Client: The target is an HMA domain-containing protein from Mycoplasmatota, possibly just one domain of it, with this sequence: MDMEKHMSIKGITCAGCLNRIDQGLKALGVFKFDYDFVNHDALIFYDDEDTSIDEIIKTINDMGYEANSI

The starting design is an 80-residue minibinder: ELEELERAFREAAERYGENYDFPASQFIRDIERRAEAGMSRAEIRREFRRVFEEYREEAAEDDPEFAEFLSDFIEILDNW

Modelled complex:
Amino acid sequence: MDMEKHMSIKGITCAGCLNRIDQGLKALGVFKFDYDFVNHDALIFYDDEDTSIDEIIKTINDMGYEANSI
Amino acid sequence: ELEELERAFREAAERYGENYDFPASQFIRDIERRAEAGMSRAEIRREFRRVFEEYREEAAEDDPEFAEFLSDFIEILDNW
Repeated sequence: MDMEKHMSIKGITCAGCLNRIDQGLKALGVFKFDYDFVNHDALIFYDDEDTSIDEIIKTINDMGYEANSI
Repeated sequence: ELEELERAFREAAERYGENYDFPASQFIRDIERRAEAGMSRAEIRREFRRVFEEYREEAAEDDPEFAEFLSDFIEILDNW
């Protein structure tokens, strides 16, 4: 089932940061990633048969950012 | 019109190198979403000037070149 979830993502302090996140999420099966610079949060679109919100959050945190579900 | 702003942002990003193409595109998309939601030119300039200032401050220690890049974006907004 296609899921649409919000999460906060903080710690984006470098030019390459968002691209690394985008590439890591695509590898999990996330098919859309929209970042909101005003609110420091993201809208994540994924299939719950491919990945989970917990796996996505862990992946982002493992890169050194601060992701939390909302 | 956003076309002028978007062109200026992309041209600025080219001066810094290919690592800046993706973040520039993401800033542009975020601005486009605000404009589609009805935010005025003056509101966009004010809001994103604040956003770029915030990111510049956060980037200053970790990626000084990114902070400089954000300063160029602020200049572009100020002249837009």

How does it sit on the target?

Consultant: Mostly through its second and third helices. Binder Tyr20, Phe22 and Pro23 lie against the target helix carrying Ala15 and Leu18, while binder Asp62, Asp63 and Phe66 meet the target stretch from Thr13 to Ala15. Several binder residues surround target Phe37, and binder Arg33 and Arg34 pair with target Asp34 and Asp36. All structures and binding effects discussed here are computed predictions, not experimental measurements.

Client: What happens with aspartate 62 to glutamate, in the binder's third helix?

Consultant: The modelled interaction is essentially unchanged. Both side chains hydrogen-bond to target Thr13, so this contact seems to accept the extra methylene without profiting from it. The starting sequence remains the working design, meaning the best so far and the basis for the next candidate.

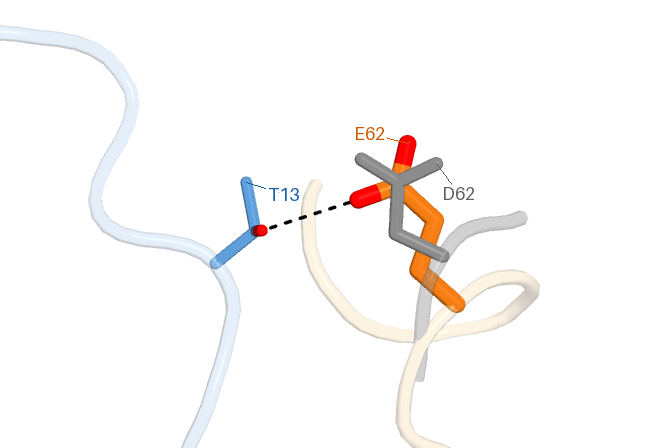
Aspartate 62 to glutamate beside target Thr13, with the old side chain gray, the new one orange and the target blue. Each close-up shows one of several predicted models, with close polar atoms joined by dashes; the text follows the consensus of the predictions, so the two can differ.

Client: And glutamine 26 to leucine with aspartate 30 to asparagine, both in the second helix?

Consultant: The modelled interface improves. Leu26 keeps the contacts with target Leu18 and Phe37, now with a nonpolar side chain, and also reaches target Asp34. Binder Asp30 has its negative charge close to that of target Asp36. Neutral Asn30 rests against that residue and hydrogen-bonds to the target backbone at Tyr35 as well as Phe37. Binder Arg33 gives up its own bond to target Tyr35 and gains a salt bridge to target Asp36. Better hydrophobic matching and less repulsion may both help, though their shares can't be separated. Both mutations enter the working design.

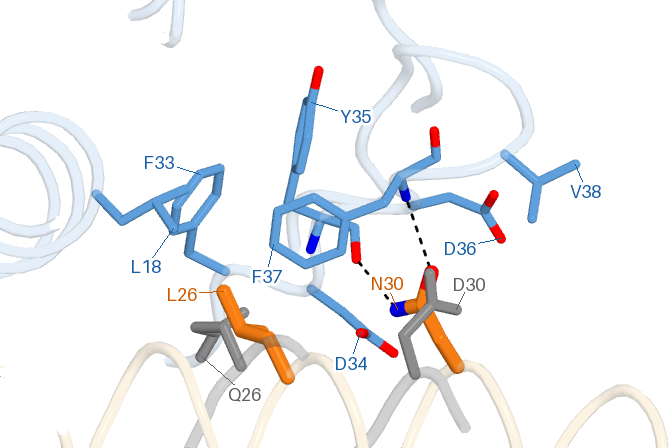
Glutamine 26 to leucine and aspartate 30 to asparagine, with target Leu18 and Phe33 through Val38.

Client: What about asparagine 79 to arginine, in the fourth helix?

Consultant: Predicted affinity stays about the same. Neither residue makes lasting contact with the target, so the added charge has no evident partner there. The working design keeps Asn79.

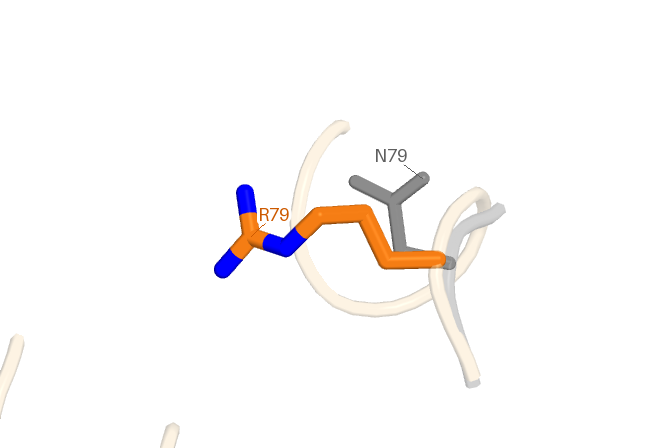
Asparagine 79 to arginine, with no target residue near enough to show.

Client: How does tyrosine 55 to glutamine fare, in the third helix?

Consultant: It is expected to enhance affinity. In the working design, the tyrosine hydrogen-bonds to target Tyr35 and His40 and lies against target Phe37 and His40. Glutamine retains the Phe37 contact and bonds instead to the backbone of target Ile12. A slimmer, flexible amide may suit this space between target loops better than a ring does. Gln55 is carried forward.

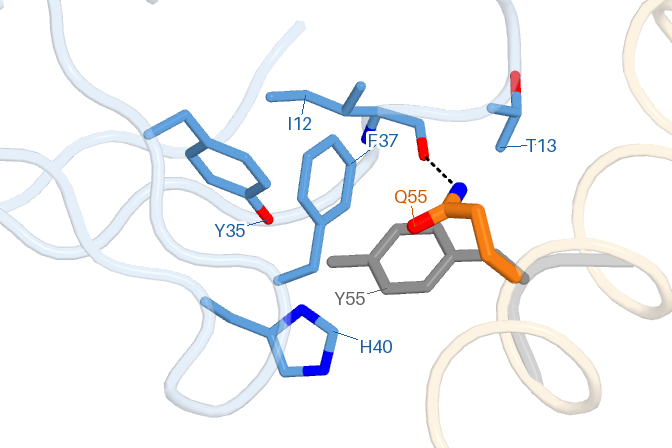
Tyrosine 55 to glutamine among target Ile12, Thr13, Tyr35, Phe37 and His40.

Client: Suppose a candidate combines asparagine 30 to serine with glutamine 55 to glutamate.

Consultant: The modelled interaction gets much weaker. Ser30 hydrogen-bonds to target Asp36 but lacks the bonds to the target backbone at Tyr35 and Phe37. Glu55 still touches target Phe37, but bonds to target His40 in place of the Ile12 backbone. Serine is shorter than asparagine, and charged glutamate cannot donate a hydrogen bond, which may explain the losses. Either mutation could be responsible, and neither is kept.

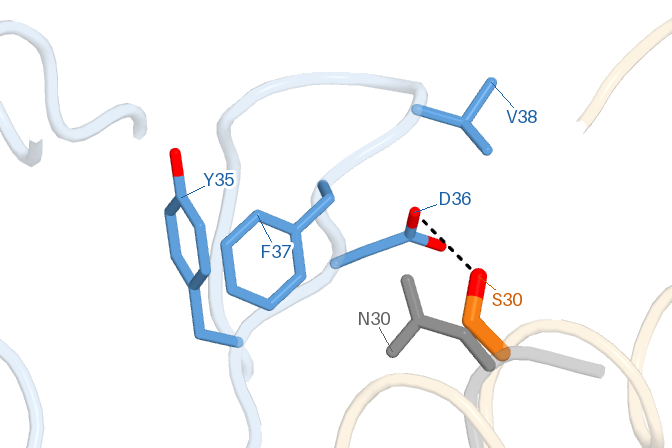
Asparagine 30 to serine beside target Tyr35, Asp36, Phe37 and Val38.

Client: What does phenylalanine 22 to methionine do, early in the second helix?

Consultant: The modelled interface deteriorates. The ring lies against target Leu18, Asp22 and Phe33. Methionine holds on to the first two and picks up target Asn19, but loses Phe33. A flexible chain probably covers this patch less well than a flat, rigid ring, so Phe22 stays.

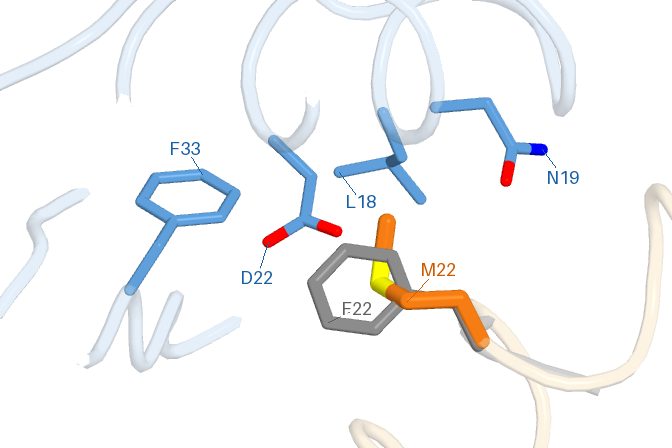
Phenylalanine 22 to methionine with target Leu18, Asn19, Asp22 and Phe33.

Client: And a charge reversal in the third helix, glutamate 58 to lysine?

Consultant: It makes no appreciable difference to the modelled interaction. Glutamate only grazes target Ile12 and Thr13, and lysine is similarly marginal to target Thr13 and His40. Charge seems to matter little at this edge, and the working design stays as it is.

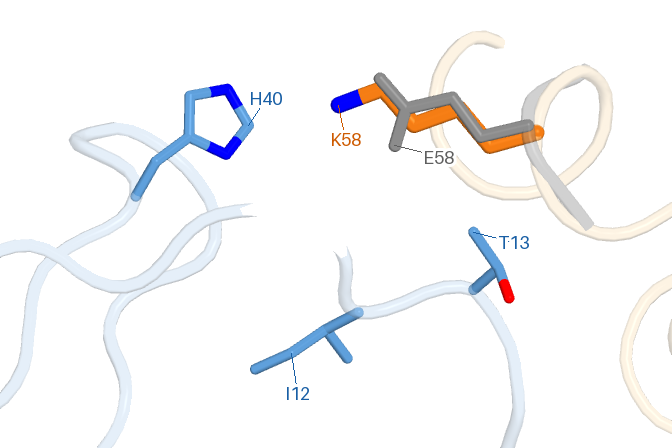
Glutamate 58 to lysine near target Ile12, Thr13 and His40.

Client: What comes of proline 23 to valine, in the second helix?

Consultant: That mutation is expected to reduce affinity. Proline touches both Ala15 and Leu18 of the target, whereas valine touches only Ala15. The compact ring may fit the target helix more closely, and its constrained backbone may help shape this end of the binder helix. Pro23 is retained.

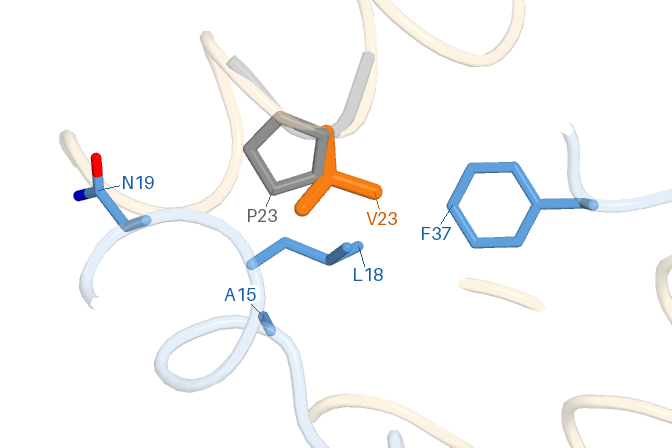
Proline 23 to valine with target Ala15, Leu18, Asn19 and Phe37.

Client: What about phenylalanine 73 to alanine, in the fourth helix?

Consultant: The modelled interaction gets stronger. Neither side chain has a persistent target contact, so the contacts don't explain the gain. Removing a bulky ring might change how the binder's helices settle together, but that is conjecture. Ala73 joins the working design.

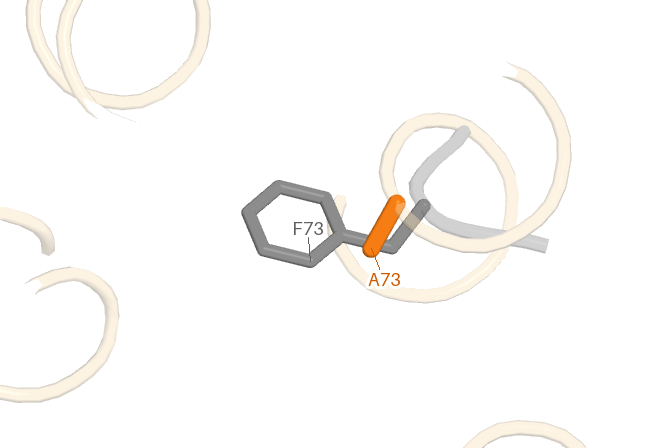
Phenylalanine 73 to alanine, with no target residue close enough to draw.

Client: How does the binder respond to asparagine 19 to glutamate, in its second helix, together with glutamine 55 to tryptophan?

Consultant: The modelled interface deteriorates sharply. Binder residue 19 keeps its backbone hydrogen bond to target Asn19 with either side chain. Trp55 lies against target Ile12, Tyr35 and Phe37 but lacks the bond to the Ile12 backbone, and binder Asp62 loses hold of target Thr13. The large indole may crowd this loop, although an effect of the new glutamate can't be excluded. Both mutations are left behind.

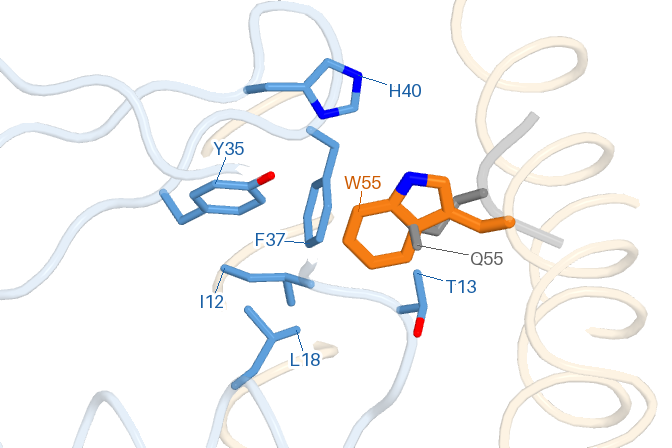
Glutamine 55 to tryptophan among target Ile12, Thr13, Leu18, Tyr35, Phe37 and His40.

Client: And isoleucine 28 to methionine, in the second helix?

Consultant: Expected affinity holds level. Although its neighbours in the helix meet the target, position 28 has no regular contact with it as either residue. The working design retains isoleucine.

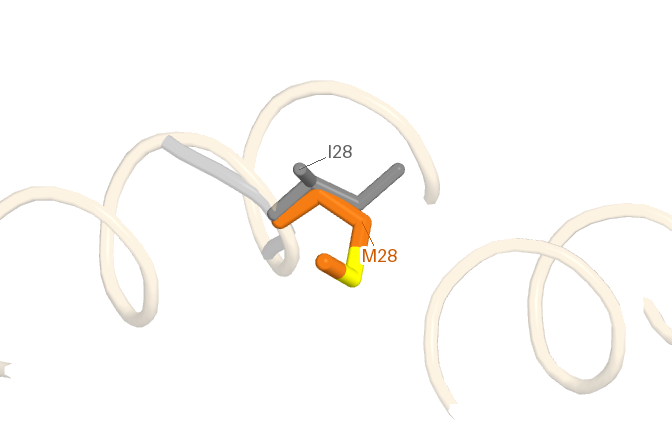
Isoleucine 28 to methionine, with no target residue within drawing range.

Client: What happens with aspartate 63 to methionine, in the loop after the third helix?

Consultant: A large drop in affinity is predicted. Aspartate touches target Cys14 and hydrogen-bonds to the backbone of target Ala15. Methionine keeps only the Cys14 contact, and neighbouring binder Asp62 loses target Thr13. Backbone NH groups at the start of a helix often welcome a carboxylate, so Asp63 plausibly caps the target helix in a way methionine cannot. It stays in place.

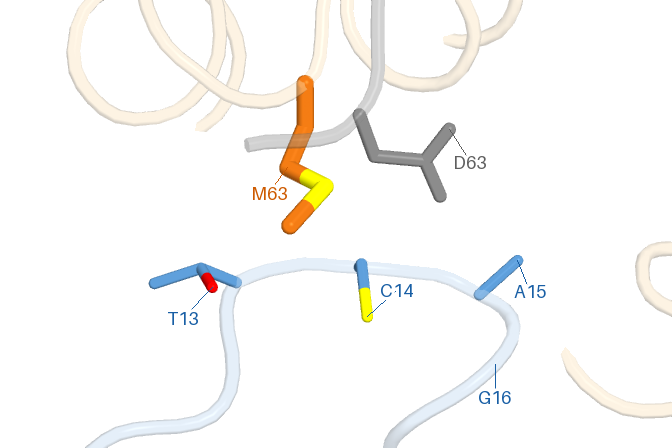
Aspartate 63 to methionine beside target Thr13, Cys14, Ala15 and Gly16.

Client: What about alanine 59 to histidine, in the third helix?

Consultant: The modelled interaction becomes far weaker. Alanine just brushes target Thr13, while histidine presses against it. With that new contact, binder Gln55 loses target Ile12 and Phe37, and binder Asp62 loses its hydrogen bond to Thr13. A small side chain apparently leaves room for its neighbours to engage the target, and Ala59 is kept.

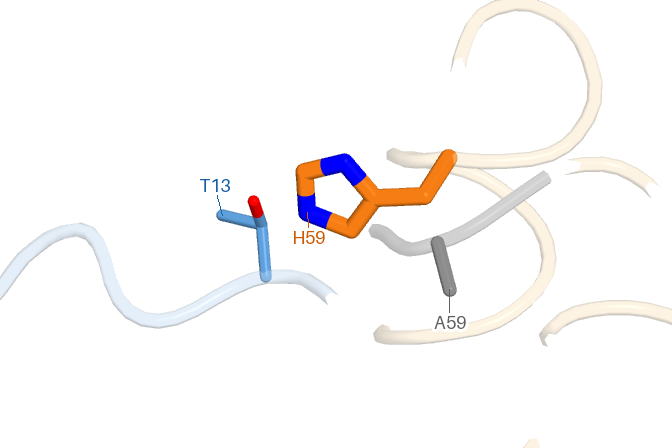
Alanine 59 to histidine next to target Thr13.

Client: How does phenylalanine 66 to leucine fare, in the fourth helix?

Consultant: It is expected to reduce affinity greatly. The ring rests on target Cys14 and Ala15, whereas leucine finds no stable contact. The pose also shifts, separating binder Tyr20 from target Ala15 and binder Phe22 from target Leu18. Hydrophobicity alone seems insufficient without the ring's reach and shape. The working design keeps Phe66.

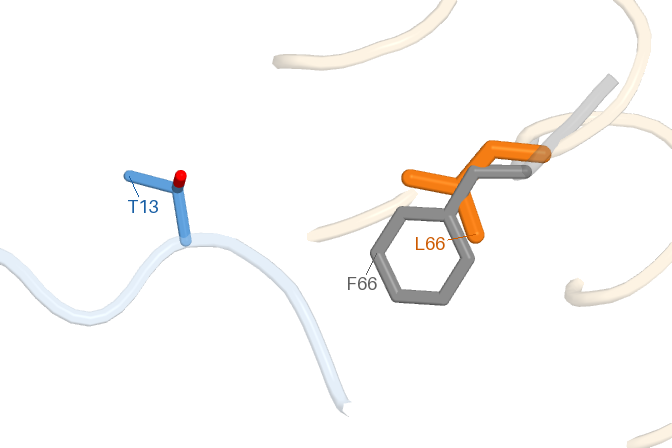
Phenylalanine 66 to leucine near target Thr13, with the old binder superimposed on the new pose.

Client: And arginine 50 to leucine with valine 51 to tyrosine, both in the third helix?

Consultant: This candidate's modelled interface deteriorates badly. Arg50 only skims target Val38, and leucine makes no lasting contact. Val51 sits against target Phe37 and Val38, but tyrosine retains only Phe37. Binder Tyr20 and Phe22 again lose target Ala15 and Leu18, respectively. The bulkier tyrosine may displace the binder, though its effect isn't isolated. Neither mutation is adopted.

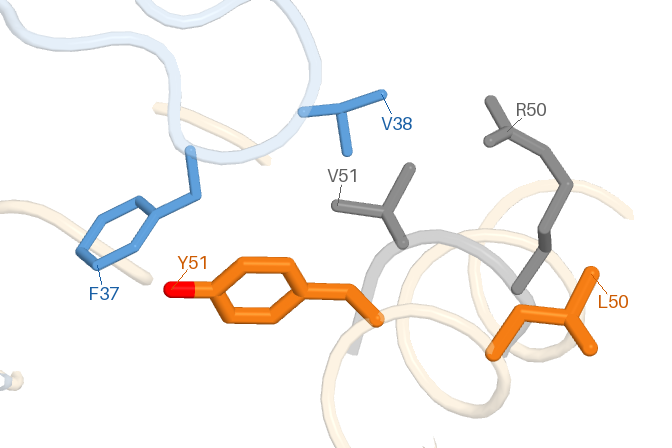
Valine 51 to tyrosine and arginine 50 to leucine beside target Phe37 and Val38.

Client: What about proline 23 to arginine combined with glutamate 58 to histidine?

Consultant: Predicted affinity falls steeply. Arg23 bonds to the backbone of target Cys14 and touches target Leu18 and Phe37, but gives up Ala15. Binder Leu26 also loses target Asp34 and Tyr35, while His58 remains peripheral. Since valine at 23 is unfavorable and lysine at 58 is tolerated, replacing the proline is the likelier cause, though that is an inference. The working design is unchanged.

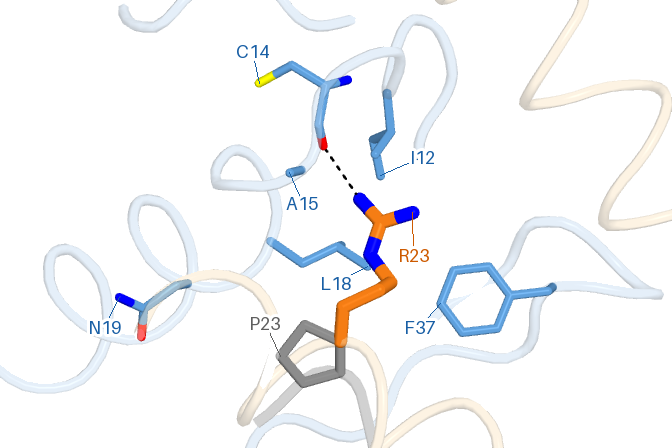
Proline 23 to arginine among target Ile12, Cys14, Ala15, Leu18, Asn19 and Phe37.

Client: What does phenylalanine 22 to tyrosine do?

Consultant: The modelled interaction gets weaker. Tyrosine preserves the contacts with target Leu18, Asp22 and Phe33, adds target Asn19, and hydrogen-bonds to the Phe33 backbone, so the contacts alone don't account for this. Partly burying a hydroxyl may cost more than the new bond returns. Phe22 remains.

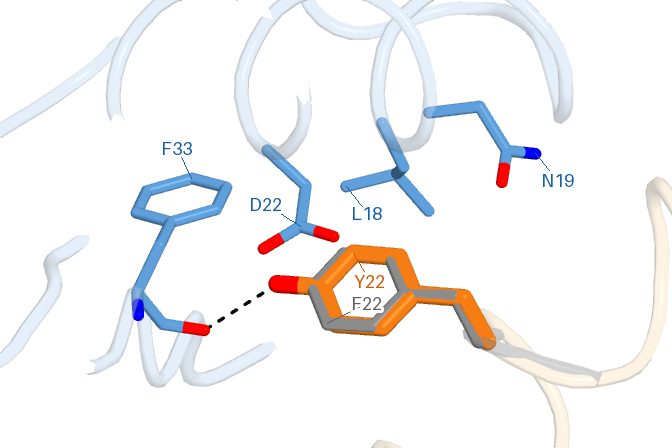
Phenylalanine 22 to tyrosine with target Leu18, Asn19, Asp22 and Phe33.

Client: And asparagine 30 to glutamate?

Consultant: It is expected to reduce affinity substantially. Glutamate keeps the bond to the backbone of target Phe37 but loses the one to target Tyr35, and it puts a negative charge beside target Asp36. Binder Arg33 also loses its salt bridge to that aspartate. Together with the aspartate and serine variants, this suggests a preference for a neutral amide that can both donate and accept hydrogen bonds. Asn30 is retained.

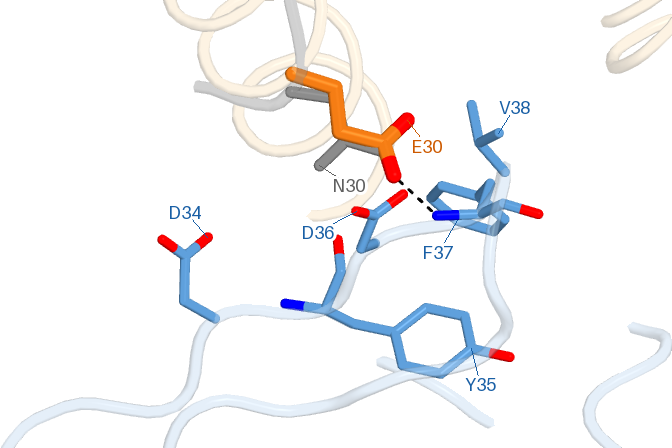
Asparagine 30 to glutamate alongside target Asp34 through Val38.

Client: What comes of arginine 34 to valine, in the second helix?

Consultant: The modelled interface deteriorates. Arginine forms a salt bridge with target Asp36 and lies against target Val38, while short, uncharged valine does neither. Binder Asn30 and Arg33 lose their contacts with Asp36 too, suggesting that Arg34 supports a shared polar network. The mutation is not kept.

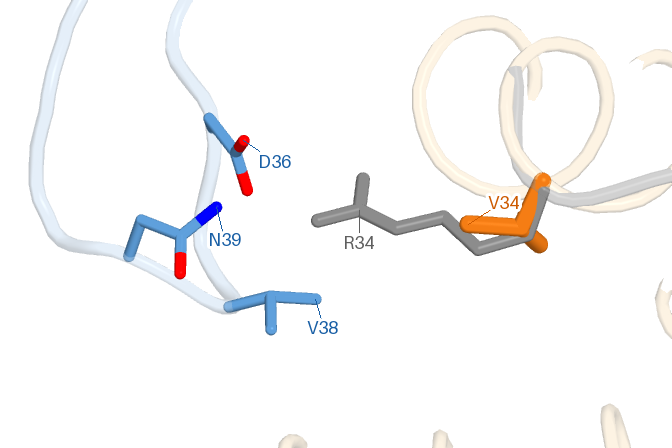
Arginine 34 to valine near target Asp36, Val38 and Asn39.

Client: Which design is best overall?

Consultant: The one carrying glutamine 26 to leucine, aspartate 30 to asparagine, tyrosine 55 to glutamine and phenylalanine 73 to alanine. Its modelled interaction is much stronger than the starting design's, and its interface is predicted with confidence. Its sequence is: ELEELERAFREAAERYGENYDFPASLFIRNIERRAEAGMSRAEIRREFRRVFEEQREEAAEDDPEFAEFLSDAIEILDNW

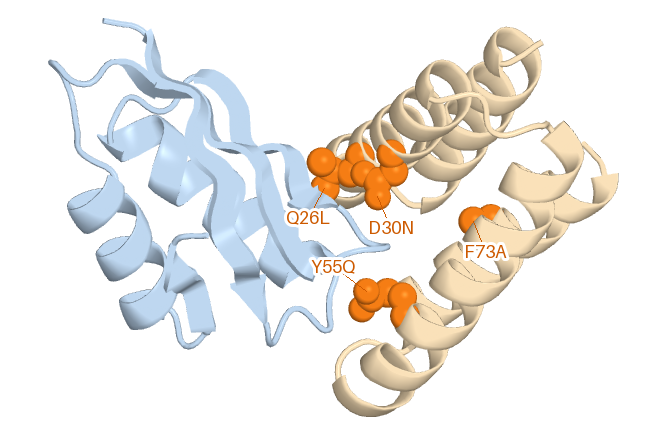
The whole final complex, with the target pale blue, the binder pale orange and side chains that differ from the start as orange spheres.

Client: So what does this target want from a binder?

Consultant: The predictions favor closely fitted nonpolar side chains over target Ala15, Leu18 and Phe37. On the binder, that means phenylalanines at 22 and 66, proline at 23 and, on evidence from paired mutations only, leucine at 26 and valine at 51. They also favor polar groups that bond to the target's backbone: Asn30 to Tyr35 and Phe37, Gln55 to Ile12, and Asp63 to Ala15. Binder Arg33 and Arg34 complement the target's acidic Asp34 and Asp36. Away from the interface, alanine is preferred to phenylalanine at binder position 73, for no clear reason.

They disfavor a negative charge at binder position 30, loss of the arginine at 34, and added bulk at 59 and probably at 51 and 55. Even conservative replacements of binder Phe22 and Phe66 lower predicted affinity. Throughout, a new contact tends not to help the modelled interface when it costs an existing hydrogen bond to the target's backbone.